The target is a bacterial transketolase-like TK C-terminal-containing protein, possibly a single domain of it.

Target sequence: EQKLANIARGGYILSDSDAEPELIFIATGSEVALAQETASQLRGKGRQVRVVSMPSTDVFEAQDAAYKQQVLPAQVTCRIAVEAG

Starting minibinder sequence: RPPPIDTRIRIYLEDATLIVEKSATEHTSFVRLTIADVLGDKLRDGRHKIILTITQQGETMIFFIRAEVVNGRVTLKSMRAIEESEVDDVLN

Modelled complex:
Amino acid sequence: EQKLANIARGGYILSDSDAEPELIFIATGSEVALAQETASQLRGKGRQVRVVSMPSTDVFEAQDAAYKQQVLPAQVTCRIAVEAG
Amino acid sequence: RPPPIDTRIRIYLEDATLIVEKSATEHTSFVRLTIADVLGDKLRDGRHKIILTITQQGETMIFFIRAEVVNGRVTLKSMRAIEESEVDDVLN
């Protein structure tokens, strides 16, 4: 299924705004729900926010350059992961 | 004069102590904020209220984070965007 293919890439766009994002939240595991809720709140206030699920940084970095640019475009520099630890 | 900083990230504790300040640079793909590491010496069991700010090109987003520590393990209970006028309310 598409979710298994997305996980195999190590990182993928989970939800997006209509326009280019001004902020990208990166999350994995239990933090995904928090990132999604926060992104939804920001979108309700008119902000352009992307949520990227990244179960494996190493696998994502190994993807081709076009895919990595699609998920984390170079022009969008505000990219944050908040994790419990 | 330092070079322009595209994105600046700050983390404050409940008492308004600034404990983290980071900038996004071309050397990092994203900024990782691990709350257990952020708390550091102040990682004790109980509830923690944390303010995260993200400033980009003069505009600041403010986030209120509630974390709970049980036996040294951190759980993020909530994270929501707030307005500057709400900061005192969420910390009281």

All structures and binding effects described here are predicted by computation rather than measured in a laboratory.

The predicted effect of the binder mutations p.Phe30Leu + p.Thr34Asn, judged against the starting design as the reference, is a reduction in binding. Phe30, on the binder's third strand, lies against target Ile26, Met54, Arg79 and Ala81. The smaller leucine keeps Ile26 and Arg79 and meets Ile80, but loses the others. Binder position 34 only grazes the target with either side chain. Binder Gln56 also loses its hydrogen bond to target Thr77, so the cause is hard to assign, and the reference stands.

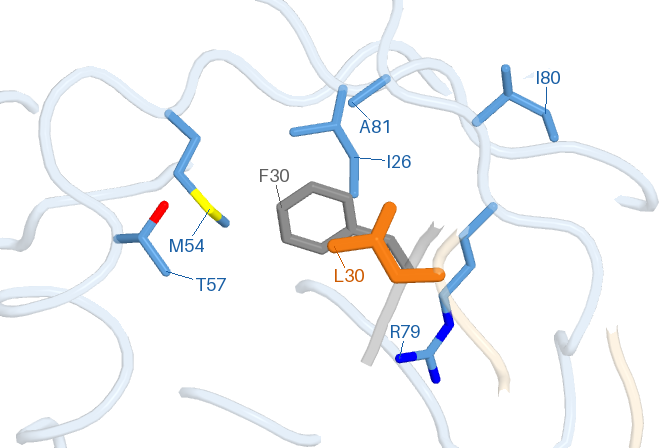
Binder p.Phe30Leu near target Ile26, Met54 and Arg79, with the old side chain gray, the new one orange and target residues blue. Dashes in these pictures mark polar contacts in a single prediction; the discussion ignores those that don't recur across predictions.

For p.Leu52Asn + p.Glu83Lys, the predicted binding outlook is strongly negative. The model cannot place this binder with confidence. In the reference, binder loop residue Glu83 forms a salt bridge with target Lys45, which a lysine might instead repel. Binder Leu52, on the fourth strand, scarcely reaches target Val82, but a polar replacement could disturb the binder's own fold.

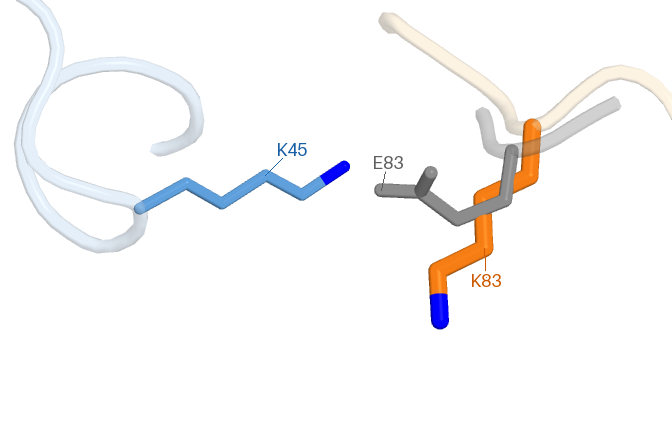
Binder p.Glu83Lys beside target Lys45.

With p.Ala36Gln + p.Phe63Tyr + p.Arg80His in place, predicted binding falls. Phe63, on the binder's fifth strand, rests against target Phe25, Thr38 and Leu42. Tyrosine loses Leu42, and its hydroxyl may suit this largely nonpolar patch poorly. Binder Gln36 preserves the backbone hydrogen bond to target Ala84, while binder His80 sits closer against target Gln41 than arginine does.

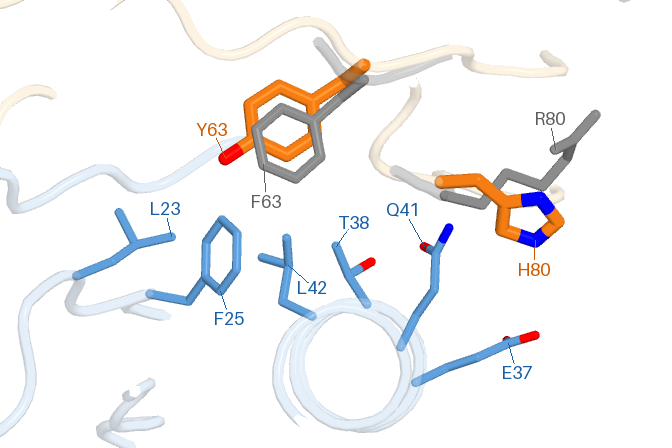
Binder p.Phe63Tyr + p.Arg80His with target Phe25, Thr38, Gln41 and Leu42.

The computed effect of p.Ser29Gly + p.Phe30Asp + p.Arg32Ala is a reduction in binding. Binder position 29 loses its hydrogen bond with target Arg79, and position 32 its salt bridge to target Glu83. Binder Asp30 gains a salt bridge to Arg79 but gives up most of the ring's nonpolar contacts. The binder's third strand also slips: Val31 and Leu33, whose backbones pair with target Arg79, Ala81 and Glu83 in the reference, shift toward target Thr77. The new charge pair apparently cannot repay these losses.

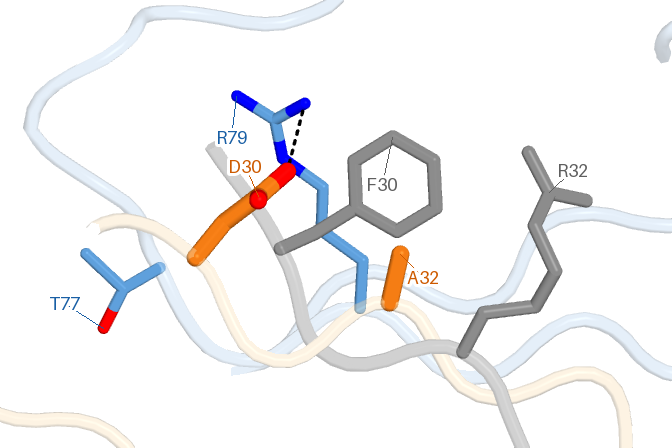
Binder p.Phe30Asp + p.Arg32Ala near target Thr77 and Arg79, with the old binder superposed on the new pose.

The modelled binding outlook for p.Ala16Gly + p.Thr34Asn + p.Leu43Arg is positive, and this design becomes the reference. Binder loop positions 16 and 43 make no lasting target contact before or after, and Asn34, like threonine, only skims target Glu83, Ala84 and Gly85. Elsewhere, binder Pro2, Pro3 and Ser29 settle against target Thr77, while binder Thr7 and Ile9 leave target Cys78 and Ile80. The benefit may be indirect, since contacts at the mutated sites do not explain it.

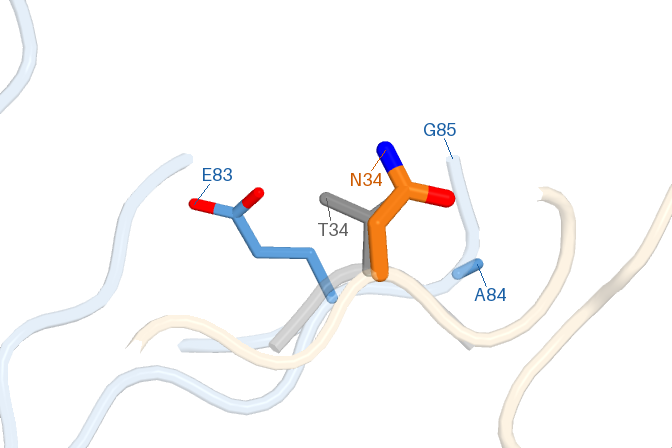
Binder p.Thr34Asn beside target Glu83, Ala84 and Gly85.

With p.Phe30Ile + p.Ala81Ile, binding is expected to fall below that of the new reference. Binder Ile30 keeps target Ile26 but trades Arg79, Ile80 and Ala81 for Met54 and Leu72. On the binder's sixth strand, Ile81 retains alanine's contacts with target Gln41 and Leu42 and adds Lys45. Binder Pro2, Pro3 and Ser29 leave target Thr77, so the branched side chains may alter how the binder sits.

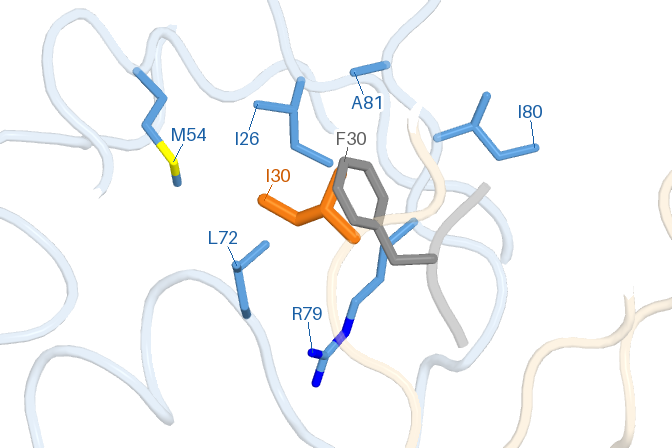
Binder p.Phe30Ile among target Ile26, Met54, Leu72 and Arg79.

The predicted effect of p.Arg32Tyr + p.Ser78Tyr is a large reduction in binding. Binder Tyr32 still touches target Glu83, but a neutral hydrogen bond replaces arginine's salt bridge, probably a poorer match for the carboxylate. Binder position 78 remains only marginally in contact with target Leu34, so its new ring adds little. Binder Pro2, Pro3 and Ser29 again lose target Thr77.

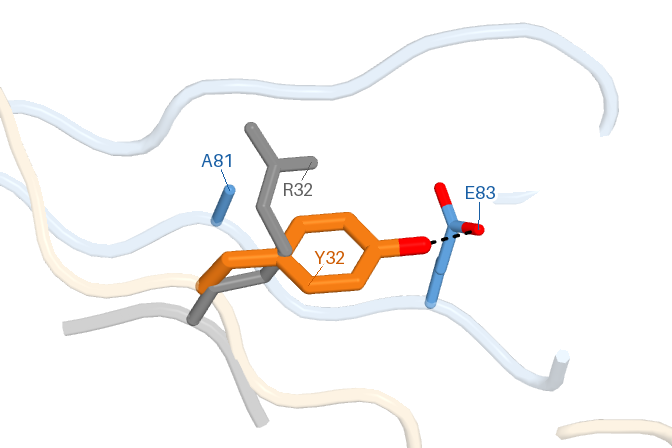
Binder p.Arg32Tyr with target Ala81 and Glu83.

For p.Ser29Asn + p.Glu83Phe, the computed binding outlook is strongly negative. Binder Asn29, in the loop before the third strand, still hydrogen-bonds with target Arg79 but loses serine's contact with target Thr77. Binder Phe83 leans on target Arg47 and cannot form the salt bridge to target Lys45. An acid may suit this basic corner better, although a new salt bridge from binder Glu86 to Arg47 does not rescue the design.

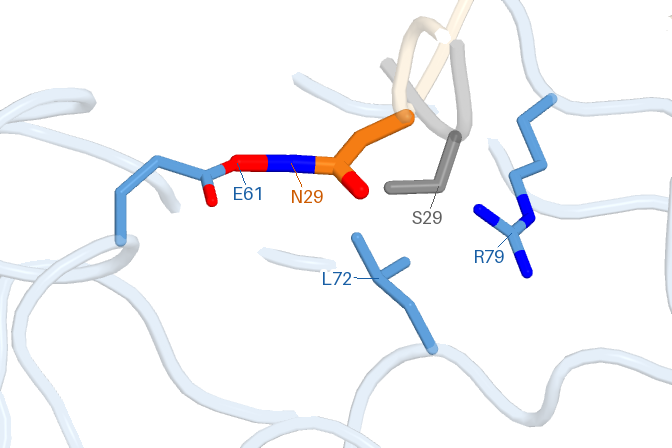
Binder p.Ser29Asn near target Glu61, Leu72 and Arg79, with the old binder superposed on the new pose.

With p.Leu33Ala + p.Gln56Lys + p.Leu76His in place, predicted binding falls sharply. Binder Ala33 keeps the backbone bond to target Ala81 but loses that to target Glu83. Binder Lys56 gives up glutamine's hydrogen bonds to target Thr77. On the binder's sixth strand, His76 gains hydrogen bonds to target Glu31 but loses leucine's contacts with target Leu34 and Ala84. Strand pairing, polar bonding and hydrophobic contact all suffer, and any of them could account for the drop.

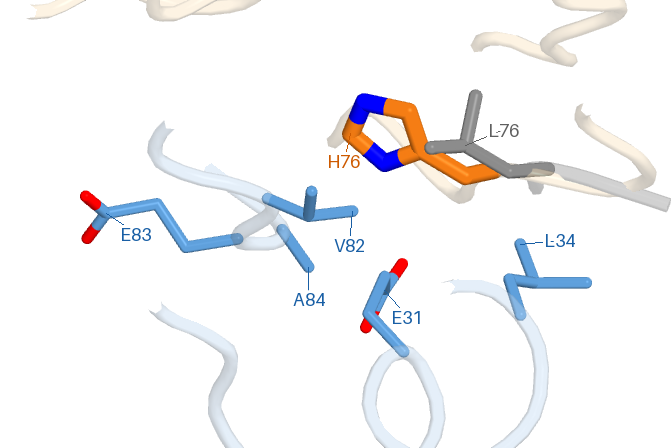
Binder p.Leu76His among target Glu31, Leu34, Val82 and Ala84.

The modelled effect of p.Ser29Tyr + p.Ala36Asn is a reduction in binding. Binder Tyr29 reaches target Phe60 and Glu61 and still bonds with Arg79, but leaves Thr77, as do binder Pro2 and Pro3. In the binder's helix, Asn36 keeps the backbone bond to target Ala84 and loses alanine's contact with Gly85. Reaching new surface seems not to compensate for disturbing the existing fit.

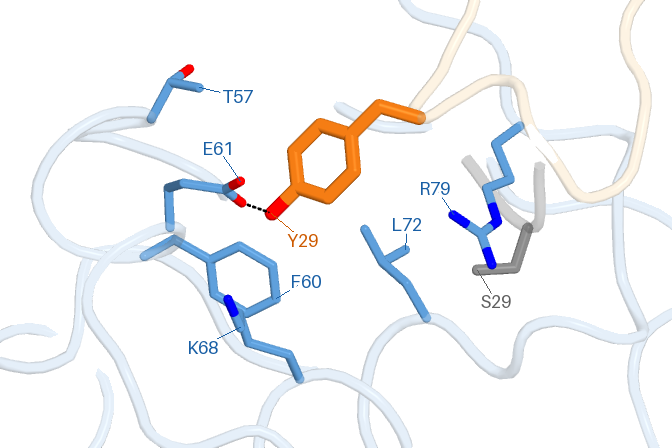
Binder p.Ser29Tyr near target Phe60, Glu61 and Arg79, with the old binder superposed on the new pose.

The predicted binding outlook for p.Ile35Lys + p.Glu83Trp is strongly negative. No reliable bound arrangement emerges. In the reference, binder Ile35 covers target Val82 and bonds through its backbone to target Glu83. Lysine would bring a charge to that nonpolar contact, while tryptophan removes the binder's acidic partner for target Lys45. Either could contribute.

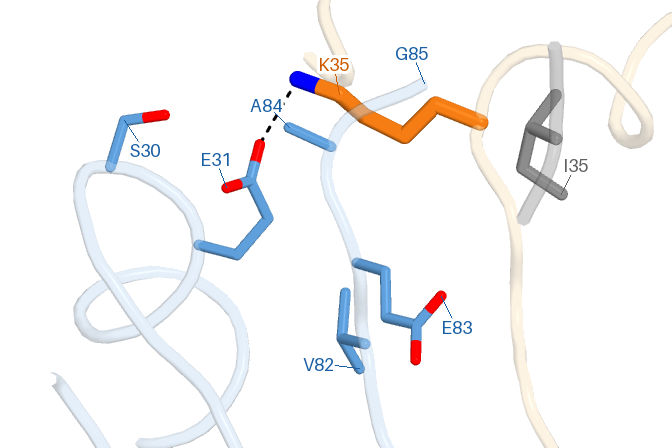
Binder p.Ile35Lys near target Val82, Glu83 and Ala84.

With p.Thr7Trp + p.Phe30Leu, predicted binding rises, and this design becomes the reference. Position 7, on the binder's first strand, has no persistent target contact as either residue. Binder Leu30 keeps target Arg79 but loses Ile26, Ile80 and Ala81, while binder Met79 exchanges target Leu34 for Phe25. These contacts offer no clear explanation. Leu30 also appears in the first, less favorable design, so its value may depend on the surrounding sequence, or Trp7 may help indirectly.

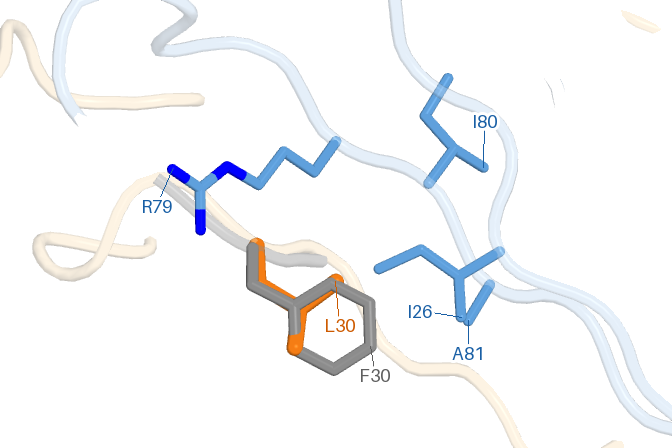
Binder p.Phe30Leu with target Ile26, Arg79, Ile80 and Ala81.

The computed effect of p.Ile35Asp + p.Phe63Leu + p.Lys77Leu, judged against this reference, is a large reduction in binding. Binder Asp35 loses isoleucine's contacts with target Val82 and Ala84 and its backbone bond to target Glu83, a bond that binder Leu33 also loses. Binder Leu63 keeps target Phe25 but no longer reaches Thr38 or Ile80. Binder position 77 stays peripheral to target Leu34. As with lysine, a charge at position 35 appears ill suited to the nonpolar surface opposite.

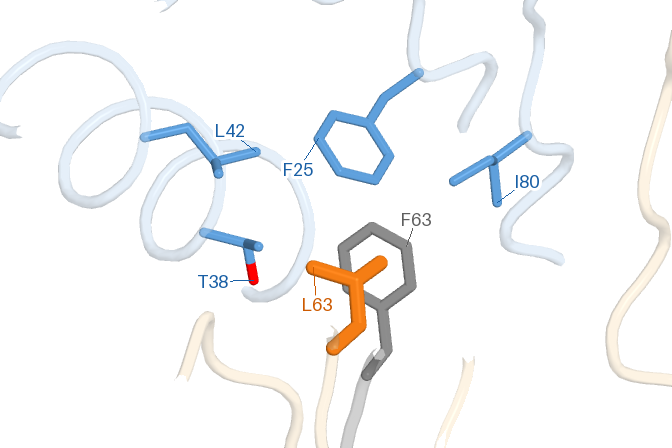
Binder p.Phe63Leu with target Phe25, Thr38, Leu42 and Ile80.

For p.Ser29Gln + p.Leu33Trp, the modelled binding outlook is negative. Binder Gln29 retains serine's contacts and adds hydrogen bonds to target Arg79 and the backbone of target Ala74. Binder Trp33 preserves the strand pairing and also touches target Ile80, although binder Met79 leaves target Phe25. These mostly added contacts do not explain the decline; the larger side chains may carry a cost in strain or flexibility.

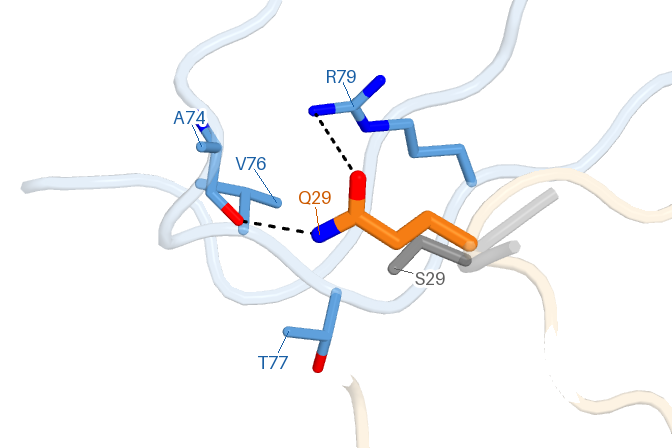
Binder p.Ser29Gln with target Ala74, Thr77 and Arg79.

With p.Leu33Val + p.Asn34Ser in place, predicted binding stays about level, and the reference is retained. Binder Val33 makes the same backbone bonds to target Ala81 and Glu83 as leucine, consistent with valine's general preference for strands. Binder Ser34 remains at the fringe of the interface. Both positions seem to tolerate these modest changes.

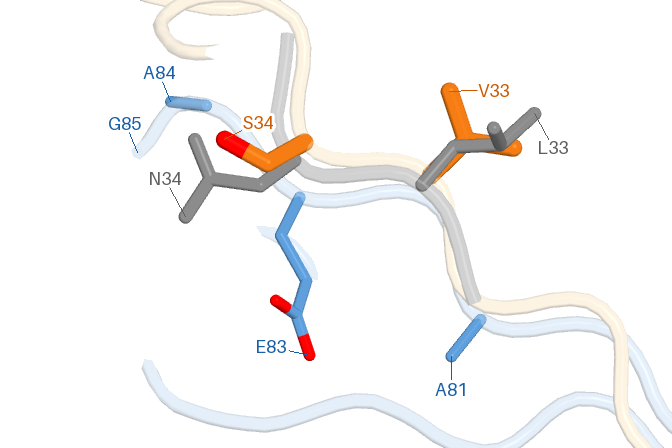
Binder p.Leu33Val + p.Asn34Ser along target Ala81, Glu83, Ala84 and Gly85.

The predicted effect of p.Leu52Arg + p.Ile54Ala + p.Ala81Gln is a large reduction in binding. On the binder's fourth strand, Ala54 loses isoleucine's contact with target Ile80, and Arg52 loses leucine's faint contact with target Val82. Binder Gln81 keeps target Gln41 and Leu42 and adds a hydrogen bond to target Lys45. That bond probably cannot offset the loss of hydrophobic side chains, which may also support the binder's fold.

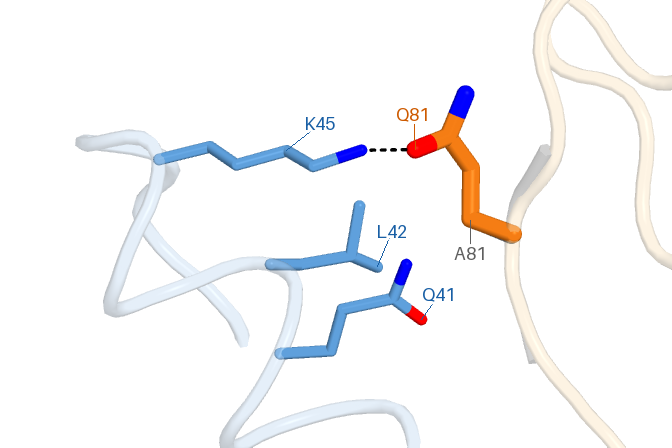
Binder p.Ala81Gln beside target Gln41, Leu42 and Lys45.

For p.Val31Trp + p.Met61Glu + p.Ala81Thr, the computed binding outlook is strongly negative. Binder Trp31 maintains the strand pairing and adds contact with target Ile80, which binder Phe63 loses, suggesting crowding. Binder Glu61 exchanges methionine's contact with target Leu23 for Leu42 and salt bridges to target Lys45 and Arg47. Binder Thr81 reproduces alanine's contacts. The new charge pairs may be worth less than the nonpolar fit they displace.

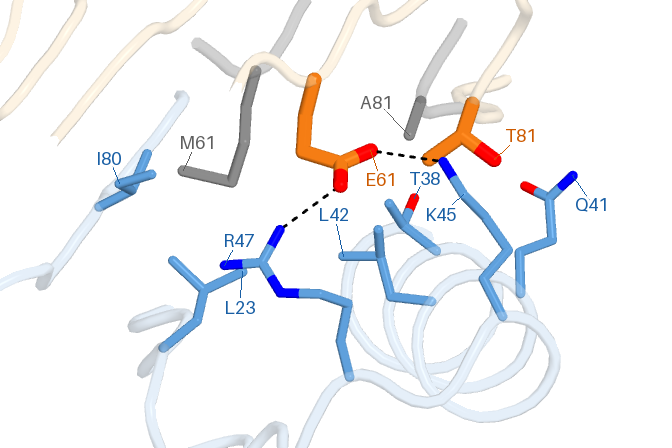
Binder p.Ala81Thr + p.Met61Glu with target Leu23, Gln41, Leu42, Lys45 and Arg47.

The best design overall carries p.Thr7Trp + p.Ala16Gly + p.Phe30Leu + p.Thr34Asn + p.Leu43Arg. It is predicted to bind far better than the starting design, through a confidently modelled interface.

Final sequence: RPPPIDWRIRIYLEDGTLIVEKSATEHTSLVRLNIADVLGDKRRDGRHKIILTITQQGETMIFFIRAEVVNGRVTLKSMRAIEESEVDDVLN

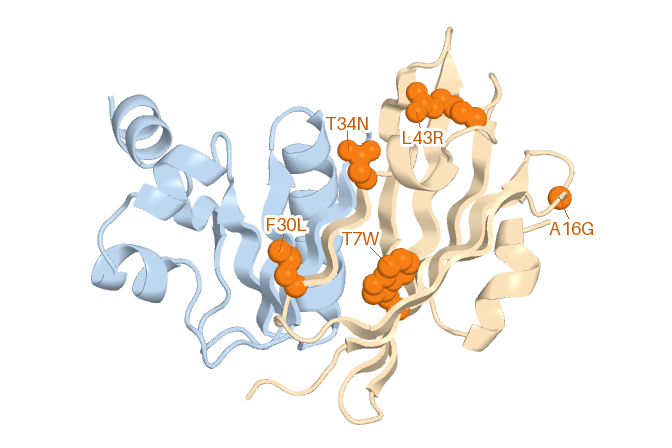
The final complex, with the target pale blue, the binder pale orange and side chains that differ from the start shown as orange spheres.

The predictions favor a binder that pairs its backbone with the target from Arg79 to Ala84, using binder positions 29, 31, 33, 35 and 36. Beside this pairing they favor hydrophobic side chains: binder Ile35 against target Val82 and Ala84, Ile54 against Ile80, Met61 against Leu23, Phe63 against Phe25, Thr38 and Ile80, and Leu76 against Leu34 and Val82. Leucine or valine serves at binder position 33, leucine can serve at 30, and the small Ser29, Ala36 and Ala81 are never bettered.

The favored polar contacts join binder Arg32 to target Glu83 and binder Gln56 to target Thr77, which binder Pro2, Pro3 and Ser29 also touch. Binder Glu83 seems worth keeping, since every design replacing it fares much worse, although its salt bridge to target Lys45 is not among the final design's contacts.

The predictions argue against charged or polar replacements at binder positions 35, 52, 61 and 76, against shrinking 54 or 63, and against tryptophan at 31 or 33. Extra hydrogen bonds and salt bridges do not by themselves improve predicted binding, and both gains include mutations with no steady target contact. Because every design combines mutations, each single-position preference remains an inference.